Target, the bacterial XisI protein: MDSNSIKQYQACIKQLLSEYETLNTDWSTIETIFDDIQMRYLVLRIGWNNQQRIHLCLIHIDIKDDMVVIQANNTEDMLDDELVALGIPHEKIFPGILPPNIQEHLKHGKLG

Starting nanobody (the binder), numbered sequentially along its chain: EVQLVESGGGLVQAGGSLRLSCAASGSTSNFFRVGWYRQAPGKQRVVVASISSKGNIIYSNSVKGRFTISRDNAKNTVYLQMNSLKPEDTAVYYCWLRLDVNLSYWGQGTQVTVSS

Backbone model:
Amino acid sequence: MDSNSIKQYQACIKQLLSEYETLNTDWSTIETIFDDIQMRYLVLRIGWNNQQRIHLCLIHIDIKDDMVVIQANNTEDMLDDELVALGIPHEKIFPGILPPNIQEHLKHGKLG
Amino acid sequence: EVQLVESGGGLVQAGGSLRLSCAASGSTSNFFRVGWYRQAPGKQRVVVASISSKGNIIYSNSVKGRFTISRDNAKNTVYLQMNSLKPEDTAVYYCWLRLDVNLSYWGQGTQVTVSS
Repeated sequence: MDSNSIKQYQACIKQLLSEYETLNTDWSTIETIFDDIQMRYLVLRIGWNNQQRIHLCLIHIDIKDDMVVIQANNTEDMLDDELVALGIPHEKIFPGILPPNIQEHLKHGKLG
Repeated sequence: EVQLVESGGGLVQAGGSLRLSCAASGSTSNFFRVGWYRQAPGKQRVVVASISSKGNIIYSNSVKGRFTISRDNAKNTVYLQMNSLKPEDTAVYYCWLRLDVNLSYWGQGTQVTVSS
């Protein structure tokens, strides 16, 4: 993946994840963490529900090994479809949340 | 708390057009995303188009260039203009609104049937 493609993918990811910044509630805030050096992009929900501490990773996306890797998605959104619509090729998006044996089968095209 | 009422579905010949409407009642000024999903018989429900509270619009690749989503803020209504319809567009179309990452409301769905 060349430098211009990486910058484009980073911009797409940050554009998508910044939308979640509107989701503050009376009991929680959204914190986005965009690390362009390590190529890690996170959306966290942080707060208190009554006396219970809330600290949740809603979304975690990495760029690694020439791929956009979805490491966590604790939302009902179809992140892969949204990234494709923003300009990231479908073949560059990888479901990092799947078990390693399933990931290996997807790389070889044996499982859908 | 939020109710969605869809309209505009029906039977249309290939190449034709339909306009779907979704009127939202209740607290919609703080929405996160709103849009349309569709479900063809025997298939998973998939996204067609959405518009976010920041105004960002997303289309699935299968409808890009043919469908247009829009929102009338004064009427709390979301529209889907569907042009150049194909038999593959035949599905139940669901209006959908998300207030938070896991808080969604769905309409009852409206049938769109495209005959060849």

All structures and binding effects here are computed estimates that only experiments could confirm.

## Round 1

The binder's Ser53 and Tyr59, in CDR2, only graze target Thr22 and Ala85, respectively. What happens with S53D and Y59M?

Computed binding is essentially unchanged, so the starting design stays. Asp53 hydrogen-bonds to target Thr22, Met59 remains peripheral, and binder Val47 picks up target Met78, with no clear net benefit.

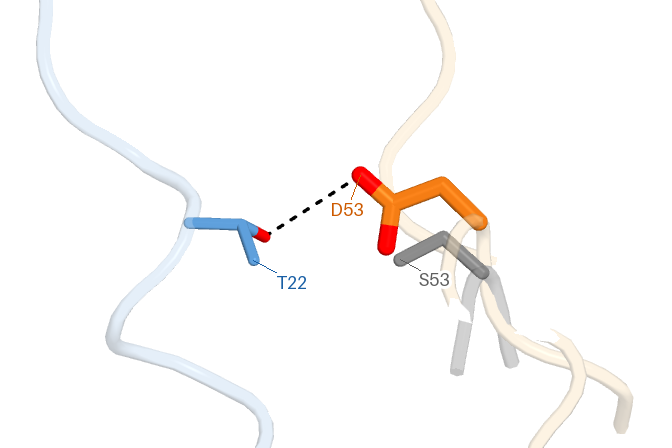
S53D beside target Thr22, with the old side chain gray, the new one orange and target residues blue. The close-ups each come from a single predicted structure, whose polar contacts are dashed; only those that persist from model to model count as bonds in the text.

## Round 2

Binder Asn56 (CDR2) packs against and hydrogen-bonds to target Glu19. Binder Val101 (CDR3) nestles against target Tyr20, Leu58 and Thr75, with a backbone hydrogen bond to Glu76. How do N56Q and V101R fare?

The variant is predicted to bind much more weakly and is dropped. No reliable pose emerges. Arginine may be too long and charged for valine's largely nonpolar site, though Gln56 could also contribute.

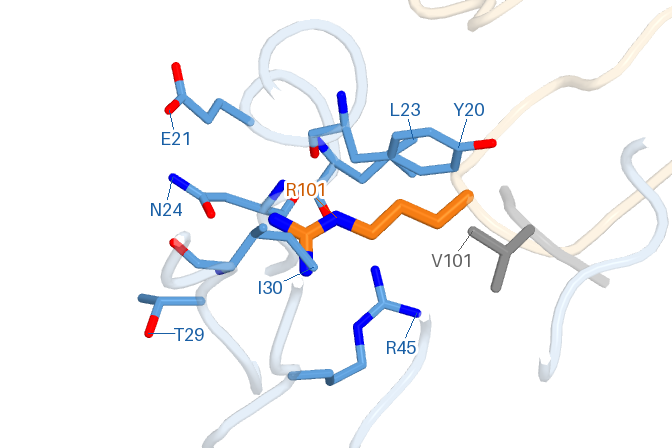
V101R overlaid on the earlier pose, near target Tyr20, Leu23 and Arg45.

## Round 3

In CDR1, binder Phe32 rests on target Glu19, Tyr20 and Leu23, while binder Arg33 hydrogen-bonds to Tyr20 and forms salt bridges with Asp77 and Glu82. What do F32I and R33G do?

Computed binding goes down sharply, and the pair is discarded. The placement becomes uncertain, plausibly because an aromatic surface and a positive charge disappear together.

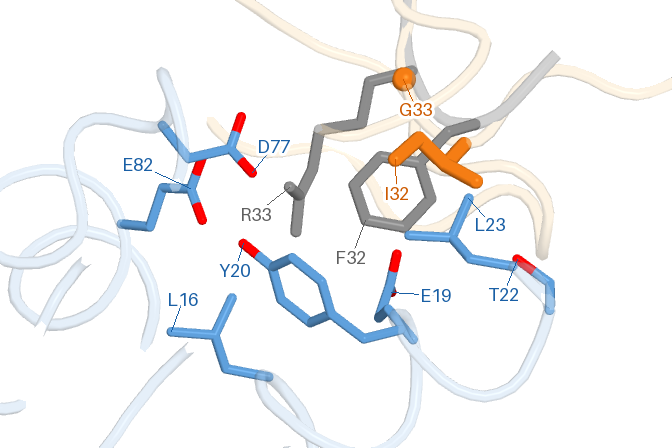
F32I and R33G overlaid on the earlier pose, near target Tyr20, Leu23, Asp77 and Glu82.

## Round 4

Binder Asp100, in CDR3, forms a salt bridge with target Arg45, and binder Asn56 sits on target Glu19. What follows from N56Y with D100P?

These swaps are predicted to weaken binding greatly and are not kept. There is no dependable pose. Proline removes the charge and may distort the loop, but tyrosine's share is unknown.

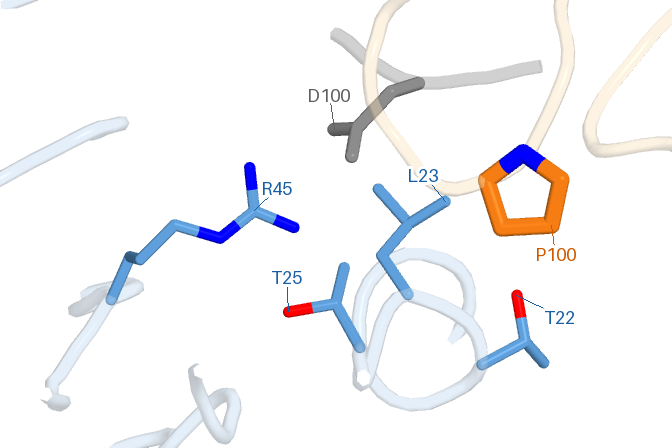
D100P overlaid on the earlier pose, near target Leu23, Thr25 and Arg45.

## Round 5

What if D100Q alone replaces the binder's partner for target Arg45?

Computed binding goes down, so Asp100 stays. The pose is unreliable here too. Glutamine is polar but neutral and longer, suggesting that aspartate's charge, reach or both matter.

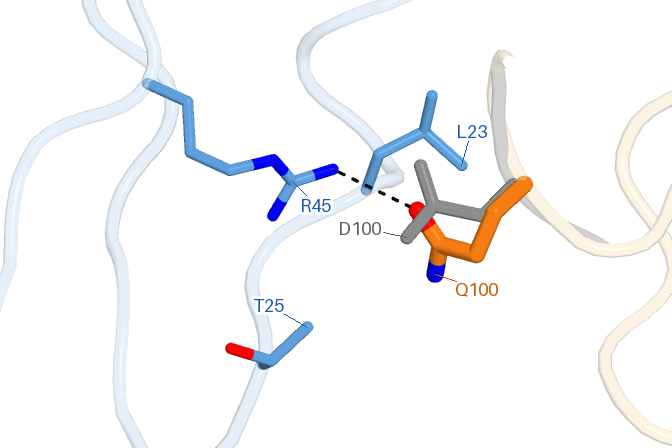
D100Q near target Leu23, Thr25 and Arg45.

## Round 6

Binder Ser52, in CDR2, hydrogen-bonds to target Glu19. How does S52D compare?

It is predicted to bind far more weakly and is set aside. No convincing pose forms, probably because the new carboxylate and the target's glutamate repel each other.

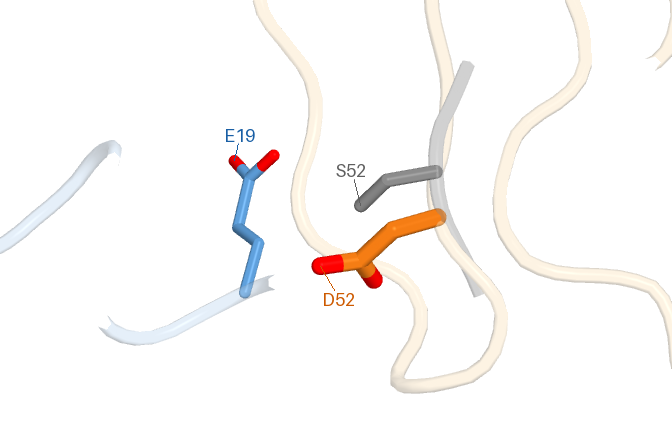
S52D beside target Glu19.

## Round 7

N56F and D100F put rings where the binder hydrogen-bonds to target Glu19 and pairs with target Arg45. What is the effect?

Computed binding goes down steeply, and neither is retained. The complex cannot be placed with confidence. Losing Asp100 was already costly alone, so Phe56 cannot be judged separately.

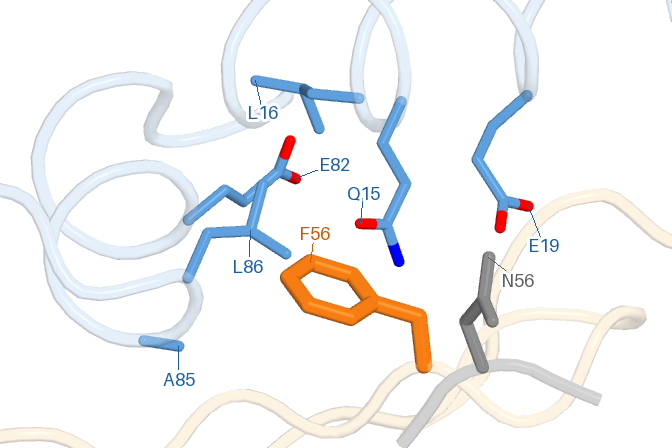
N56F near target Gln15, Leu16, Glu19 and Leu86.

## Round 8

Binder Asn56 contacts target Glu19, while binder Asn102, in CDR3, just brushes target Glu76. What comes of N56T and N102K?

The pair is predicted to strengthen binding, giving a new best design so far. Thr56 preserves the packing and hydrogen bond with target Glu19, and Lys102 lies against target Asn74, Thr75 and Glu76. Lysine's reach and positive charge may suit this acidic loop, though neither swap is tested alone.

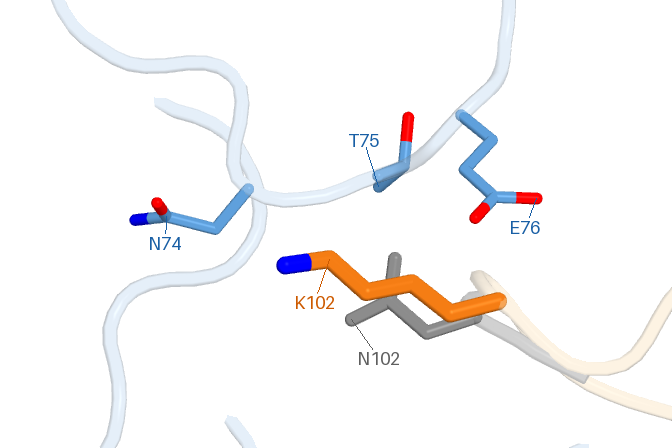
N102K beside target Asn74, Thr75 and Glu76.

## Round 9

Binder Phe32 covers target Glu19, Tyr20 and Leu23, and binder Thr56 hydrogen-bonds to Glu19. Where do F32L and T56K lead?

The result is predicted to bind much more weakly than the best design so far, which stands. No trustworthy pose appears. Leucine may not replace the ring's broad surface, or lysine may fit poorly at 56.

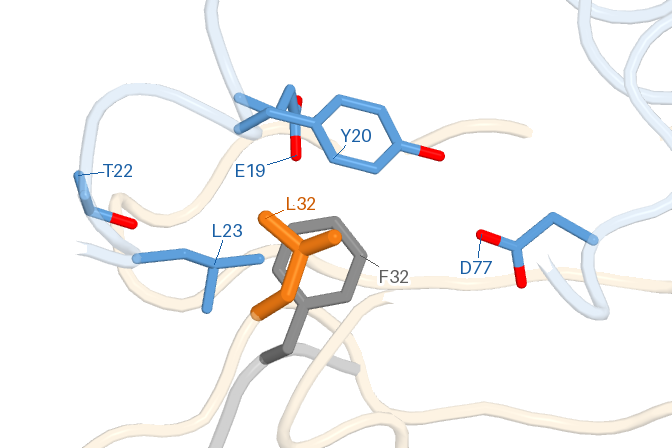
F32L near target Glu19, Tyr20 and Leu23.

## Round 10

Binder Arg33 pairs with target Asp77 and Glu82, and binder Lys102 lines the target's loop from Asn74 to Glu76. What about R33A with K102N?

Computed binding goes down heavily, so both are rejected. The pose is uncertain. Since the starting design docks with Asn102, losing arginine's salt bridges is the likelier cause.

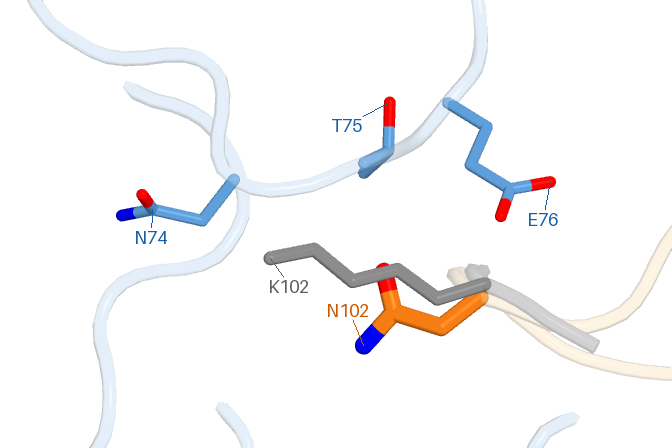
K102N beside target Asn74, Thr75 and Glu76.

## Round 11

Binder Ser52 and Thr56 both hydrogen-bond to target Glu19. How does the design respond to S52A and T56M?

It is predicted to bind more tightly and becomes the best design so far. Ala52 packs on target Glu19, while Met56 spreads across Gln15, Leu16, Glu19 and Leu86 and hydrogen-bonds to Glu19 through its backbone. Binder Ser53 gains hydrogen bonds to target Glu19 and Thr22, although binder Lys102 leaves Thr75. Added nonpolar packing and the new bonds together seem to outweigh those lost.

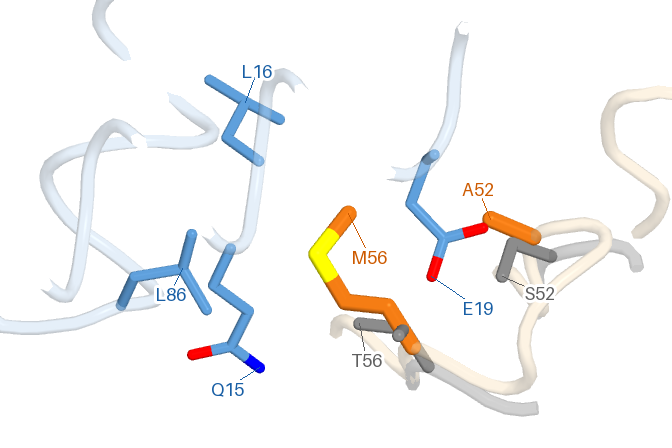
T56M and S52A near target Gln15, Leu16, Glu19 and Leu86.

## Round 12

Binder Lys54, in CDR2, packs on target Ser18, Glu19 and Thr22, hydrogen-bonds to the first two, and forms a salt bridge with Glu21. Binder Val101 touches target Tyr20, Thr75 and Glu76. What do K54H and V101I bring?

They are predicted to weaken binding severely and are abandoned. With no reliable pose, either a lost charge at 54 or crowding at 101 could be responsible.

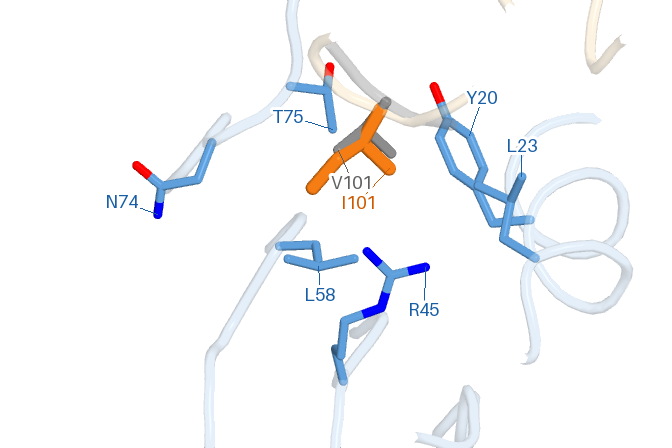
V101I near target Tyr20, Leu58 and Thr75.

## Round 13

Binder Ala52 touches only target Glu19. What does A52Y do?

Computed binding goes up, and Tyr52 joins the best design so far. It packs against target Leu16 and Glu19 and hydrogen-bonds to Glu82. Binder Ile58 trades target Glu82 for Leu86, and binder Arg98 loses target Glu76. The ring probably fills spare room while its hydroxyl reaches an acid that alanine cannot.

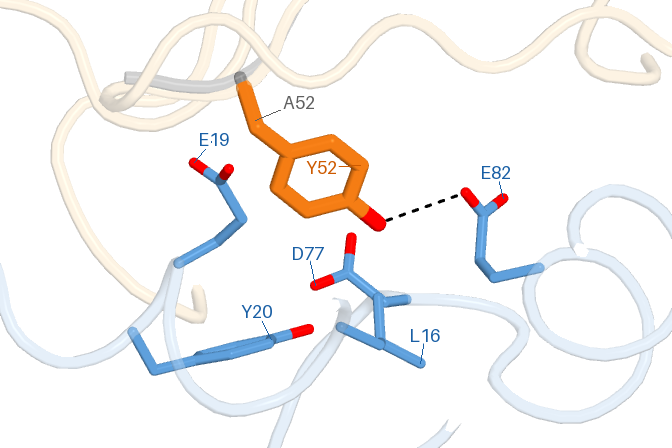
A52Y near target Leu16, Glu19 and Glu82.

## Round 14

Binder Ile58 (CDR2) leans on target Ala85 and Leu86, and binder Ser104 (CDR3) hydrogen-bonds to target Glu76. How do I58V and S104G turn out?

This version is predicted to bind more tightly and is carried forward. Val58 only skims target Glu82, Ala85 and Leu86, Gly104 makes no lasting contact, and binder Met56 loses its backbone bond to Glu19. The contacts do not explain the gain.

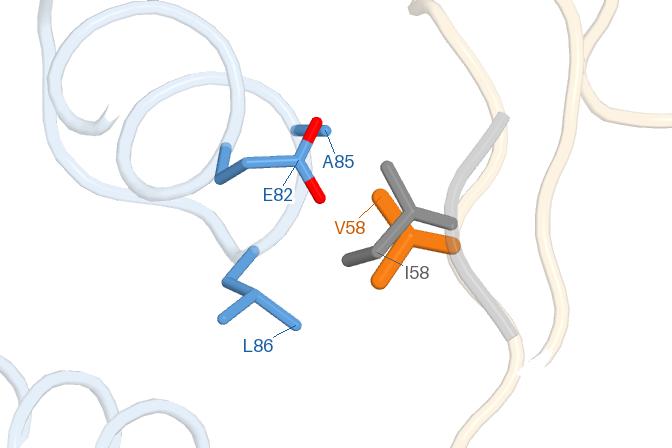
I58V near target Glu82, Ala85 and Leu86.

## Round 15

Binder Tyr52 reaches target Leu16, Glu19 and Glu82, while binder Lys54 spans Ser18, Glu19, Glu21 and Thr22. What happens with Y52S and K54L?

Computed binding goes down markedly, and the best design so far is unchanged. Ser52 keeps only a hydrogen bond to target Glu19, and Leu54 merely packs on Glu19 and Thr22. Binder Ser53 also loses its hydrogen bonds, so the polar network around CDR2 appears to unravel.

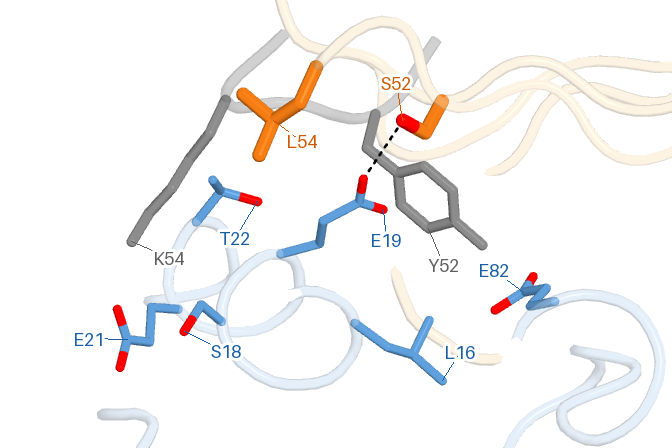
K54L and Y52S near target Leu16, Glu19, Glu21 and Glu82.

## Round 16

Binder Val58 lightly touches target Glu82, Ala85 and Leu86, and binder Asp100 pairs with target Arg45. What results from V58L and D100N?

The variant is predicted to bind far more weakly and is dropped. Leu58 packs against all three neighbors, but Asn100 offers target Arg45 only a hydrogen bond, and binder Val101 loses target Tyr20. The missing charge is a likely factor, consistent with D100Q.

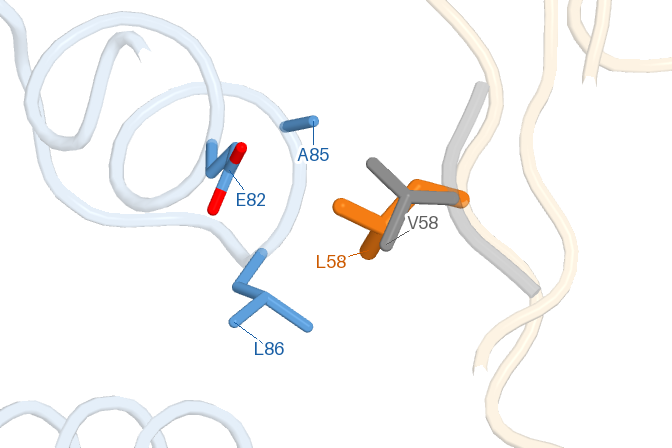
V58L near target Glu82, Ala85 and Leu86.

## Round 17

Binder Lys54 bonds to target Ser18, Glu19 and Glu21 and packs on Thr22. What does K54H do by itself?

It is predicted to weaken binding greatly, so lysine stays. His54 retains only target Thr22, and binder Ser53 loses its bonds to Glu19. Shorter and mostly neutral, histidine apparently cannot replace lysine's reach and charge.

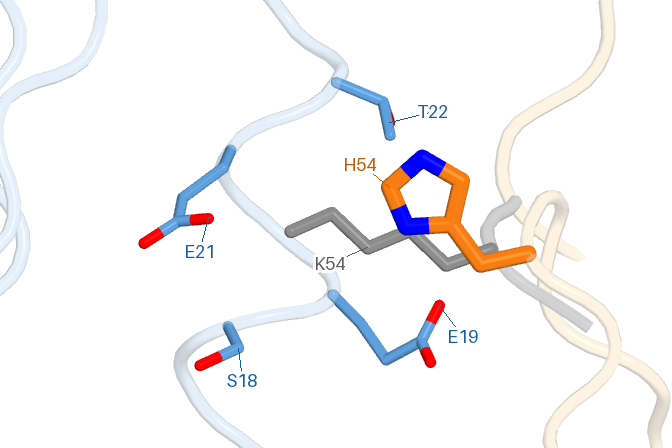
K54H near target Ser18, Glu19, Glu21 and Thr22.

## Round 18

Binder Met56 lies across target Gln15, Leu16, Glu19 and Leu86. How does M56Y fare?

Computed binding goes down sharply, and methionine is kept. Tyr56 misses target Leu16, and binder Ser53 loses its bonds to Glu19, although binder Lys102 gains target Asn74. A rigid ring may fit less well than a flexible chain and nudge the loop away.

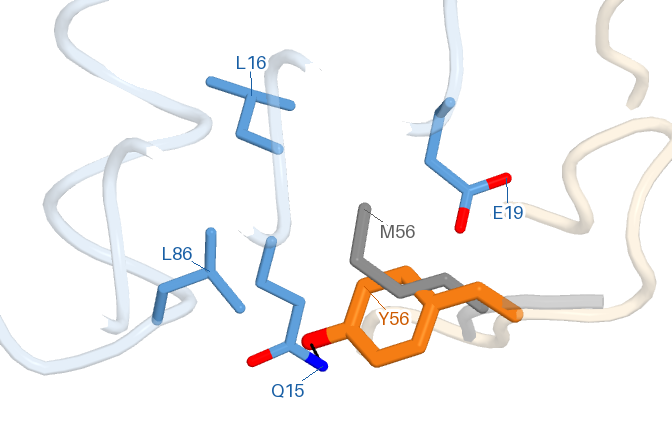
M56Y near target Gln15, Leu16, Glu19 and Leu86.

## Round 19

Binder Arg33 forms salt bridges with target Asp77 and Glu82, as binder Asp100 does with target Arg45. What follows from R33Y and D100E?

The design is predicted to bind much more weakly, and neither swap is adopted. Glu100 preserves its salt bridge, whereas Tyr33 scarcely reaches either acid. Binder Tyr52 and Val58 gain some packing, and Lys54 loses some. Arginine's removal is the likelier cause, though it is not isolated.

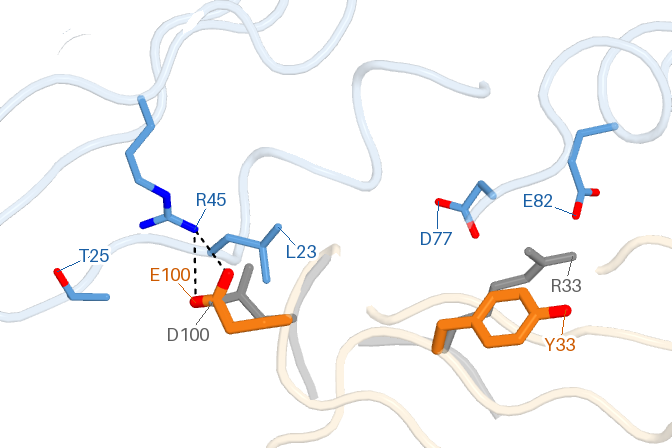
D100E and R33Y near target Arg45, Asp77 and Glu82.

## What the target wants

The overall best comes from round 14. It carries S52Y, N56M, I58V, N102K and S104G and is predicted to bind much more tightly than the start, with a confidently modelled interface.

Final sequence: EVQLVESGGGLVQAGGSLRLSCAASGSTSNFFRVGWYRQAPGKQRVVVASIYSKGMIVYSNSVKGRFTISRDNAKNTVYLQMNSLKPEDTAVYYCWLRLDVKLGYWGQGTQVTVSS

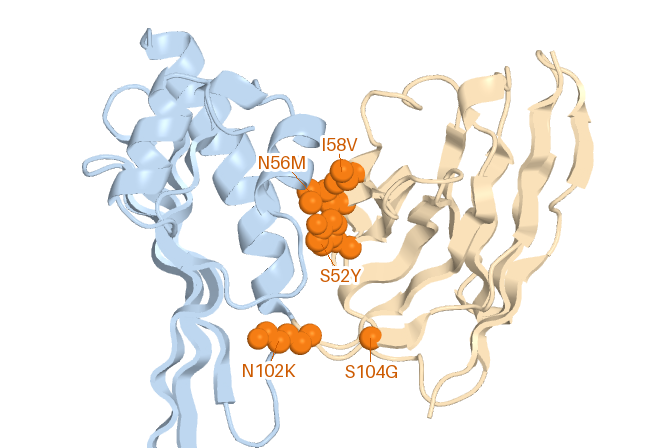
The final complex, with the target pale blue, the binder pale orange and side chains that differ from the start as orange spheres.

The predictions favor matched charges: binder Arg33 against target Asp77 and Glu82, Lys54 against Glu21, Arg98 against Asp77, and Asp100 against Arg45. Binder Lys102 also appears to suit the target loop around Glu76.

Along the target helix containing Glu19, they favor tyrosine at binder position 52, reaching target Leu16 and Glu82, and flexible, nonpolar methionine at 56, covering Leu16 and Leu86. Binder Ser53 adds hydrogen bonds. The binder's aromatic Phe32 and compact Val101 pack on target Tyr20 and seem worth keeping, although both were only replaced alongside other swaps. Smaller residues at binder positions 58 and 104 are favored as a pair, for unclear reasons.

The clearest things to avoid, according to single-swap predictions, are aspartate at binder position 52, histidine at 54, tyrosine at 56 and glutamine at 100. Every variant lacking Arg33 is also predicted to bind much more weakly.